# Side-chain substitutions in a nanobody modelled against a DUF3168 protein

The target is a DUF3168 domain-containing protein from Burkholderiaceae, and the sequence used may be only one domain of it.

Target sequence: MLEIALCAALDALADGRVFPDTAPEGVQRPFITFQAVGGQSNVVMAGPGEARNARVQINVWANTRLGAGALMERVRATVCDRTKAGSLNGTPIGEPDWLHEDDTDWYGSRMDFSLWYSLQPNA

Starting nanobody (VHH): QVQLVESGGGLVQAGGSLRLSCAASERTFSIFFMGWFRQAPGKEREFVAAIMWSDGSTDYADSVKGRFTISRDNNKNTISLQMNSLKPEDTAVYYCAAMVRDPKGGRYVYNKHWGQGTQVTVSS

A model of the two together, with the target as the first chain:
Amino acid sequence: MLEIALCAALDALADGRVFPDTAPEGVQRPFITFQAVGGQSNVVMAGPGEARNARVQINVWANTRLGAGALMERVRATVCDRTKAGSLNGTPIGEPDWLHEDDTDWYGSRMDFSLWYSLQPNA
Amino acid sequence: QVQLVESGGGLVQAGGSLRLSCAASERTFSIFFMGWFRQAPGKEREFVAAIMWSDGSTDYADSVKGRFTISRDNNKNTISLQMNSLKPEDTAVYYCAAMVRDPKGGRYVYNKHWGQGTQVTVSS
């Protein structure tokens, strides 16, 4: 469910180019990737669907450094705003890092988030 | 090459029902999840519902919970969306989406595919 919730929340920011782990070869910029990198597994029993926590690394890639930075700020505003994040509840961890791919000359920004989400088993 | 084919759209009066279907044409890869998005005129595309292929877990937008049901066909790469108690605000083009994994290599490479869309119109 975490992967679905992230793809749903971030879809409009990169015209649907939101992927777990690794983007496909030849993907158009800008695009967004994410990877769960750990987290506190705190279960909150509030009825159907248990709440869980994950630490998620979100990466954005763009043609310019300014473009990558601007996209990451929109990502933060989206996942950390309860009215925009859908079923997610996010808080940022630290400050964004910038990235540069030497071989492709792509500009990226990386930031970790603490995301709360619900498990909704098959009905 | 994955192609998604939607069907089942149409015109229905408020309070009515429709069932959408989406079939994936390729079978040489693993589906991670499939789902539905919709886009009304002048609005951004929004999530509707999705189902995880590994365990059948579902997720729904708040606006459709209790009215829409997503399901999958265990024998094929096919999902359906049963839409009940339709409202005029459900009027949109409905797009099928699939996130698939490439079975080759030591790492997962994910690809997202979109259907061409099917129109749903709910009249008052």
């Amino acid at each position: 469910m975490l992967e679905i919730a992230l793809c749903a929340a971030l879809d409009a920011l990169a015209d649907g180019r939101v992927f777990p782990d690794t983007a496909p070869e030849g993907v158009q910029r800008p695009f967004i990737t994410f990877q769960a990198v750990g987290g506190q597994s705190n279960v909150v029993m509030a009825g159907p669907g248990e709440a869980r926590n994950a630490r998620v690394q979100i990466n954005v890639w763009a043609n310019t450094r300014l473009g990558a930075g601007a996209l990451m700020e929109r990502v933060r505003a989206t996942v950390c705003d309860r009215t925009k994040a859908g079923s997610l509840n996010g808080t940022p961890i630290g400050e964004p890092d910038w990235l540069h791919e030497d071989d492709t000359d792509w500009y990226g920004s990386r930031m970790d988030f603490s995301l709360w989400y619900s498990l909704q088993p098959n009905a | 090459q994955v192609q998604l084919v939607e069907s089942g759209g149409g015109l229905v009066q408020a309070g009515g029902s429709l069932r959408l279907s989406c079939a994936a044409s390729e079978r040489t890869f693993s589906i991670f999840f499939m789902g539905w998005f919709r886009q009304a005129p002048g609005k951004e595309r929004e999530f509707v519902a999705a189902i995880m292929w590994s365990d059948g877990s579902t997720d729904y937008a708040d606006s459709v919970k209790g009215r829409f049901t997503i399901s999958r066909d265990n024998n094929k790469n096919t999902i359906s969306l049963q839409m009940n108690s339709l409202k005029p605000e459900d009027t949109a083009v409905y797009y099928c989406a699939a996130m698939v994994r490439d079975p080759k290599g030591g790492r997962y490479v994910y690809n997202k595919h979109w259907g061409q869309g099917t129109q749903v119109t709910v009249s008052s």

The site comprises the target's N-terminal helix (including E3, I4, C7, A8 and D11), a short strand (V18 to P20), the loop that follows it, and nearby loop residues such as M1, S87 and Q120 to N122. Numbering is sequential along each chain and follows no antibody scheme. Every structure and every effect on binding described here is computed, not measured.

Each design is compared with the working design, the best one so far, which is initially the starting nanobody. All substitutions are in the nanobody.

## 1. F33N

F33N, in CDR1, is computed to be unfavorable. The original phenylalanine rests against I4 and C7 of the target helix, whereas the asparagine variant cannot be placed reliably. A small polar amide is probably a poor replacement for a ring on this nonpolar patch.

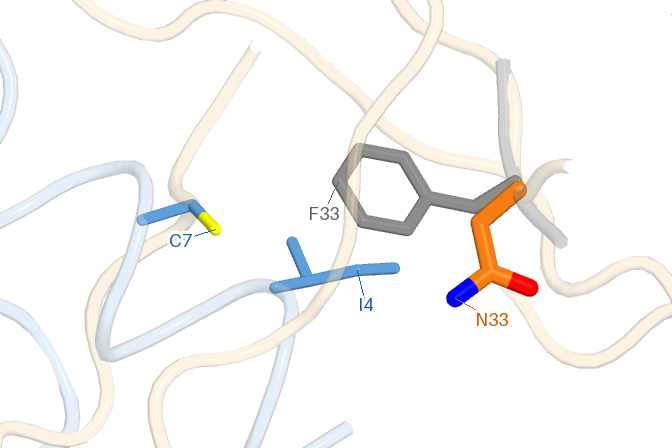
F33N overlaid on the earlier pose near target I4 and C7, with the old side chain in gray, the new one in orange and target residues in blue. Each close-up shows one of several predicted models, with close polar atoms joined by dashes; the discussion ignores those that don't recur across predictions.

## 2. V109T

With V109T in CDR3, predicted affinity is essentially unchanged. The valine lies against target P24. Threonine has a similar branched shape, which may explain the tolerance, but the variant's pose is too uncertain to show whether the contact survives. V109 is retained.

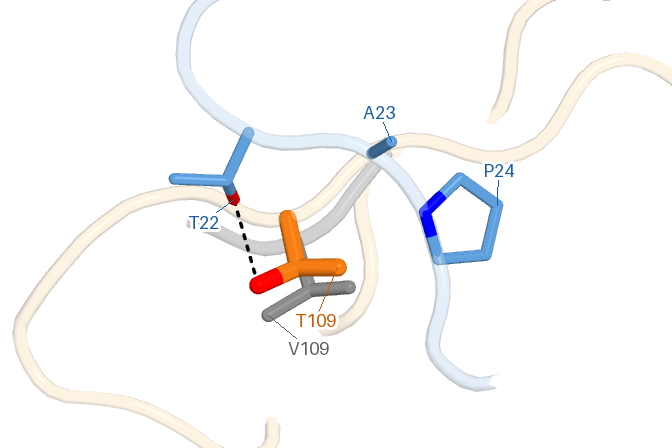
V109T beside target T22, A23 and P24.

## 3. Y110R

The CDR3 substitution Y110R underperforms in silico. The tyrosine contacts target P20 and D21, and aromatic rings often pair well with proline. Arginine could in principle reach the aspartate, but no dependable binding mode emerges. Loss of the ring against P20 is a plausible cause.

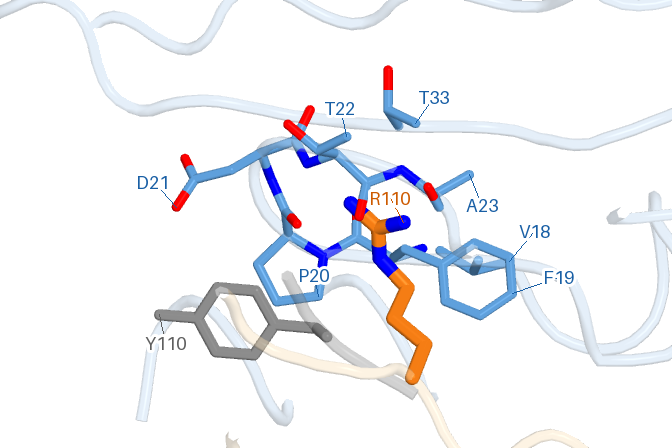
Y110R overlaid on the earlier pose, near target V18 to A23.

## 4. F33G and Y110F

Together, F33G and Y110F are expected to reduce affinity. Glycine removes the CDR1 side chain that covers target I4 and C7, while phenylalanine keeps the CDR3 ring facing P20 and D21 but drops its hydroxyl. The resulting complex is poorly defined. Design 1 makes position 33 the likelier cause, although the two effects cannot be separated.

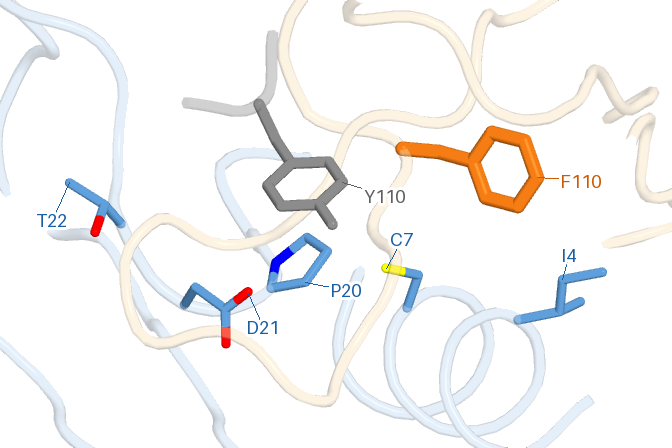
Y110F overlaid on the earlier pose, with target I4, C7 and P20 to T22.

## 5. G56R and Y110I

Predicted affinity is lower for G56R combined with Y110I. G56, in CDR2, only grazes target N122, and arginine adds bulk and charge there. Isoleucine replaces the flat ring at target P20 and D21 with a branched chain. The model finds no convincing arrangement, and either change could be responsible.

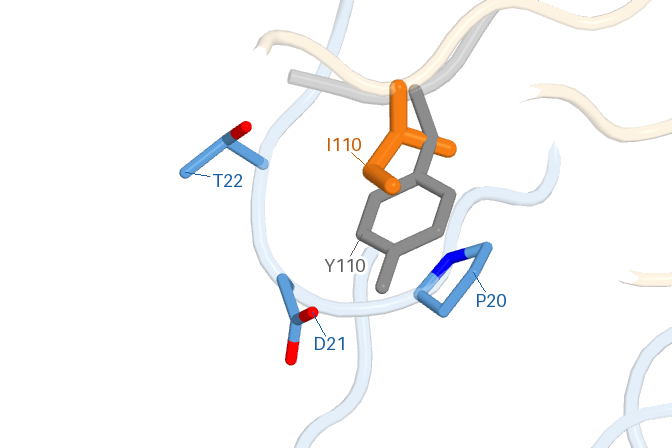
Y110I near target P20, D21 and T22.

## 6. K112R

K112R, in CDR3, is computed to be favorable. Both lysine and arginine form a salt bridge with target D11, and nanobody framework residue F37 gains contact with target A8. The planar guanidinium group offers more hydrogen-bond donors than lysine's amine, so it may hold the carboxylate in a better geometry. This variant becomes the working design.

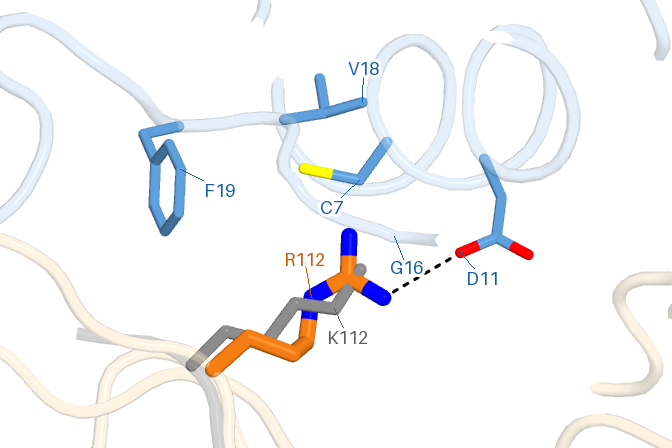
K112R with target D11 and nearby C7, G16, V18 and F19.

## 7. R112L

R112L is expected to reduce affinity sharply. Leucine cannot make the salt bridge to target D11, and the nanobody no longer settles into a clear position. The comparison of lysine, arginine and leucine suggests that this position needs a positive charge facing the aspartate. R112 stays.

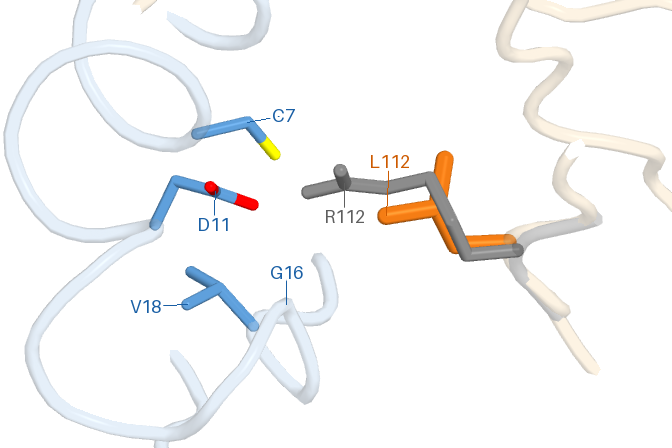
R112L overlaid on the earlier pose, among target C7, D11, G16 and V18.

## 8. F32L and T58H

The design carrying F32L and T58H outperforms the working design in silico by a wide margin. In CDR1, F32 touches target E3 and P20, while the smaller leucine keeps only E3. In CDR2, T58 merely brushes target M1, Q120 and A123. Histidine instead lies along Q120, N122 and A123, hydrogen-bonds to the backbone of P121, and pairs its own backbone with that of Q120.

Nanobody F33 also gains contact with target E3, as does nanobody M52 with M1, while S57 loses M1 and Y110 loses D21. Engagement of the target's C-terminal tail is an attractive explanation, but neither substitution is tested alone. Both enter the working design.

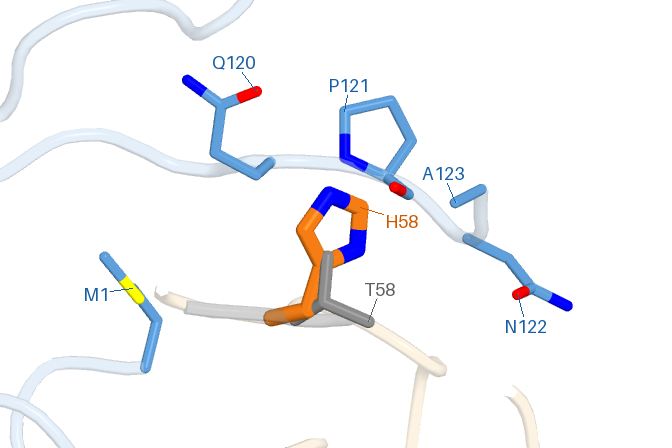
T58H beside target M1 and Q120 to A123.

## 9. A50G and S57K

The CDR2 pair A50G and S57K is computed to be unfavorable. The methyl group of A50 meets target I4, which glycine scarcely reaches. S57 has only glancing contacts with the target's terminal segments; lysine extends to L119 but brings its charge close to the target's positive R52. Nanobody H58 also loses its packing against Q120. Both a looser fit and charge repulsion may contribute.

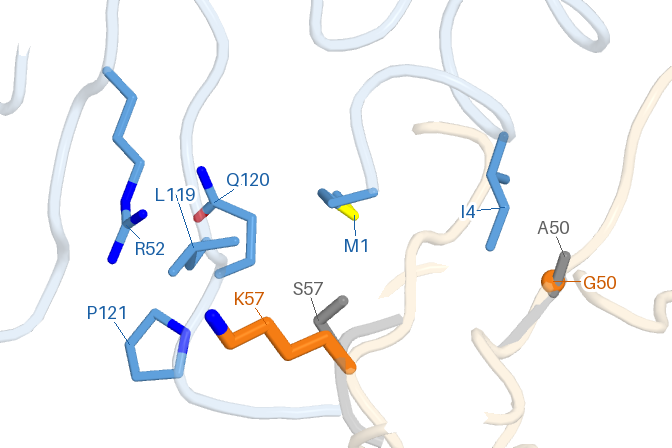
S57K and A50G with target M1, I4, R52 and L119 to P121.

## 10. F33Y and N111S

Predicted affinity is much lower with F33Y and N111S. Tyrosine adds a hydroxyl to the ring that contacts target E3, I4 and C7, and serine shortens the CDR3 side chain lying on target P24. The variant has no well-determined pose. The hydroxyl may fit poorly against the helix, but a cost from the serine cannot be excluded.

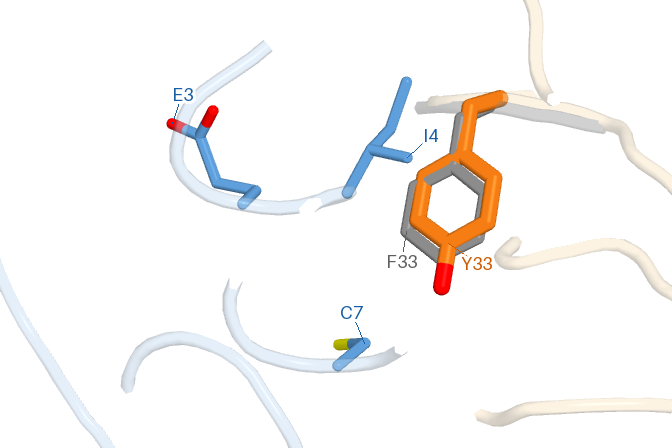
F33Y facing target E3, I4 and C7.

## 11. Y110L

Y110L strongly underperforms in silico. In the working design the tyrosine sits against target P20, and with leucine the nanobody's placement becomes uncertain. As with arginine in design 3, the ring is lost in a single substitution. Hydrophobicity alone therefore seems insufficient, and the tyrosine's shape or hydroxyl probably matters.

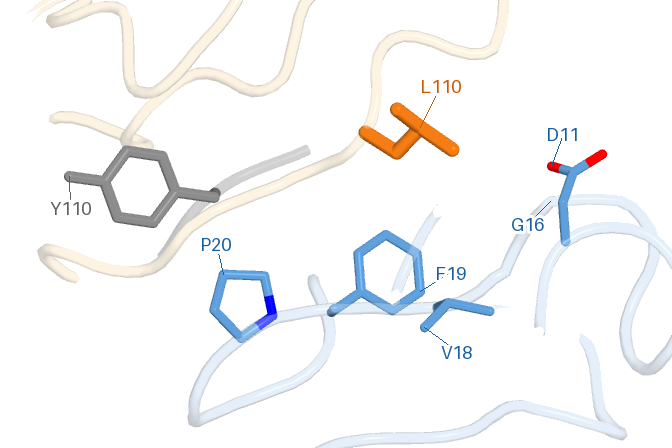
Y110L overlaid on the earlier pose, with target D11, G16 and V18 to P20.

## 12. L32I

L32I is computed to be highly unfavorable. Leucine contacts target E3, whereas its isomer makes no persistent contact with the target. In CDR3, M99 loses target F19, although Y110 regains D21 with a hydrogen bond and R112 bonds to the backbone of G16. These mixed changes do not account for the size of the effect. Branching next to the backbone may disturb the way CDR1 sits.

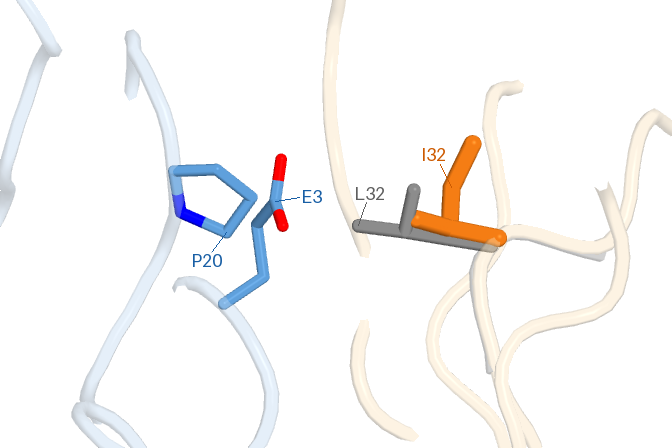
L32I near target E3 and P20.

## 13. L32I and D59W

Combining L32I with D59W is expected to reduce affinity greatly. Besides changing the leucine at target E3, this design replaces a CDR2 aspartate that touches target M1 and hydrogen-bonds to S87 with a bulky indole. No reliable complex results. Because L32I already carries a large penalty alone, little can be concluded about tryptophan.

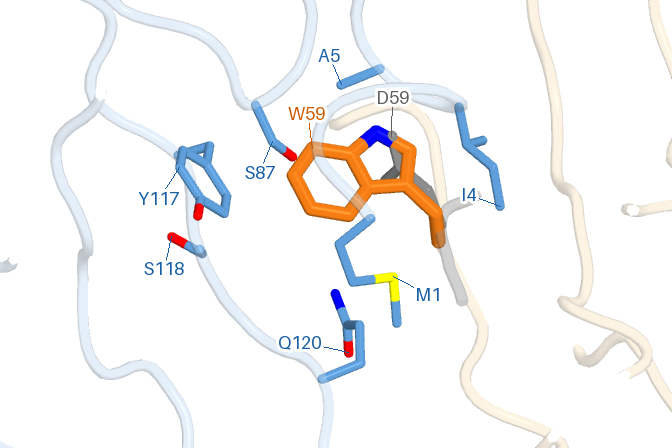
D59W among target M1, I4, A5, S87, Y117, S118 and Q120.

## 14. Y110N and N111D

The CDR3 pair Y110N and N111D underperforms in silico. Asparagine at 110 keeps the contact with target P20 and adds a hydrogen bond to its backbone, and aspartate at 111 still meets P24. However, nanobody L32 loses target E3 and V109 loses P24. The new bond may not repay the loss of the ring, or the added negative charge may be unwelcome near target D21 and E25.

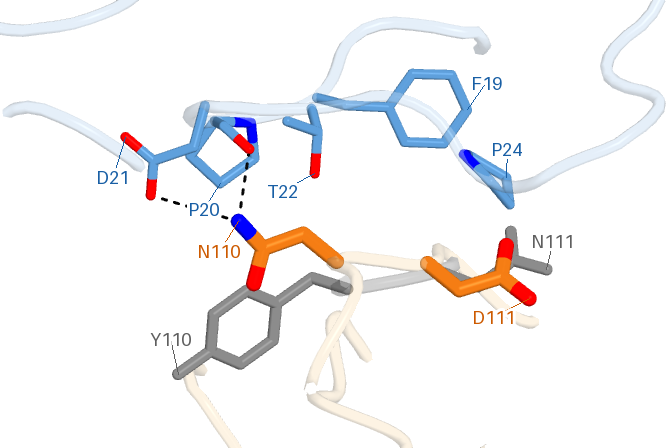
Y110N and N111D along target F19 to T22 and P24.

## 15. I51F and D55Q

With I51F and D55Q in CDR2, predicted affinity is far lower. Both positions are marginal to the interface. I51 skims target I4 and N122, and phenylalanine skims only I4; D55 makes slight contact with N122, which glutamine does not maintain. Nanobody H58 loses its packing on target Q120, and M99 loses F19. The direct contacts explain little, so a change in CDR2 conformation is possible.

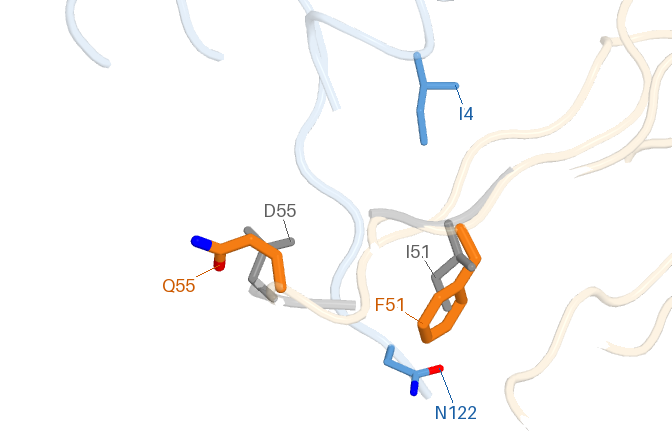
D55Q and I51F with target I4 and N122.

## 16. F29S and K104S

F29S together with K104S is expected to enhance affinity. Position 29, in CDR1, has no lasting target contact with either side chain. K104, in CDR3, has none either, but serine hydrogen-bonds to the backbone of target E25, and the backbone of neighboring G105 also bonds to E25. Nanobody M99 loses target F19.

A short polar side chain may let CDR3 approach the target loop more closely, although an indirect effect of F29S remains possible. Both substitutions are carried forward.

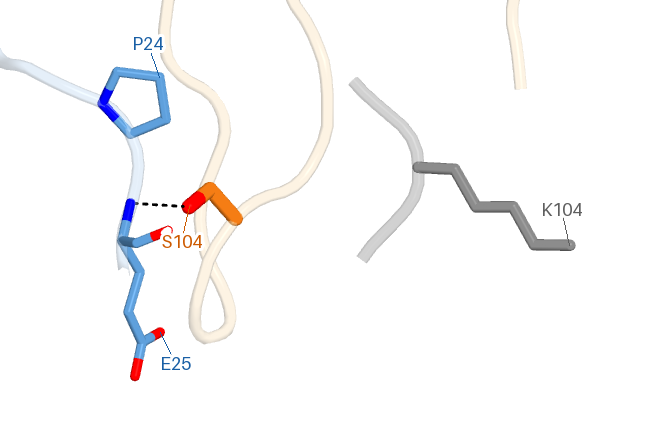
K104S beside target P24 and E25, with the earlier nanobody overlaid on the new pose.

## 17. F33L

F33L is computed to be strongly unfavorable. The phenylalanine spans target E3, I4 and C7, and the leucine variant cannot be positioned with confidence. Asparagine also fares poorly here as a single substitution, so the helix appears to favor the breadth of a phenyl ring over smaller side chains, whether polar or nonpolar. F33 is retained.

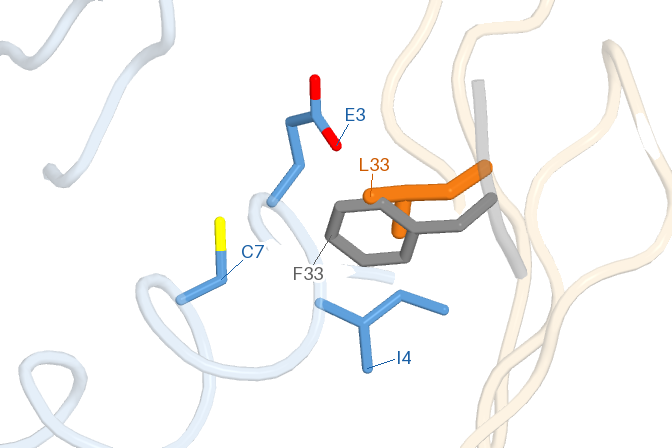
F33L facing target E3, I4 and C7.

## The final design and what the target favors

The best design overall is design 16, which carries F29S, F32L, T58H, K104S and K112R. Its predicted affinity is far higher than that of the starting nanobody, and its interface is modelled with confidence.

Final sequence: QVQLVESGGGLVQAGGSLRLSCAASERTSSILFMGWFRQAPGKEREFVAAIMWSDGSHDYADSVKGRFTISRDNNKNTISLQMNSLKPEDTAVYYCAAMVRDPSGGRYVYNRHWGQGTQVTVSS

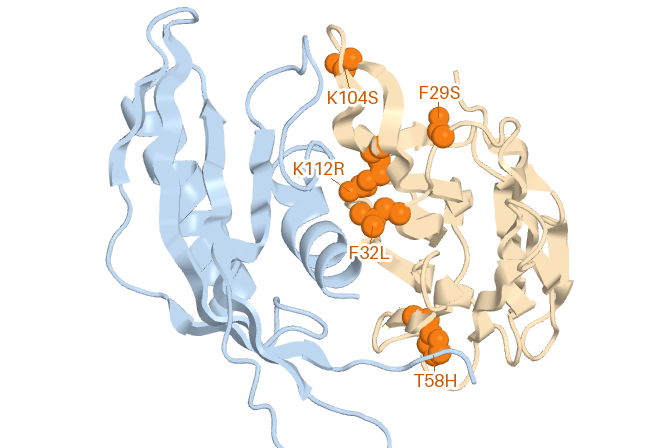
The final complex, with the target in pale blue, the nanobody in pale orange and side chains that differ from the start as orange spheres.

The predictions favor nonpolar cover for the target helix, with a positive charge at D11. Nanobody F33 lies across E3, I4 and C7, and F47, A50 and M52 surround I4. Target D11 is met by F37 and by salt bridges from R45 and position 112, where arginine is preferred to lysine. Along the target's strand and following loop, the models favor tyrosine at 110, which joins M99 on P20, while V109 and N111 contact P24.

At the edges, the favored residues are leucine at 32 against E3, histidine at 58 against the C-terminal tail (N122 in the final model), and serine at 104 by the backbone of E25. Each arrives in a paired substitution, so its individual contribution to the gain is uncertain. D59 supplies a hydrogen bond to target S87.

The clearest changes to avoid, according to the predictions, are smaller side chains at 33, arginine or leucine at 110, loss of the charge at 112 and isoleucine at 32. Paired designs also suggest caution with a positive charge near target R52 and with CDR2 positions 51 and 55, even though those two make little direct contact.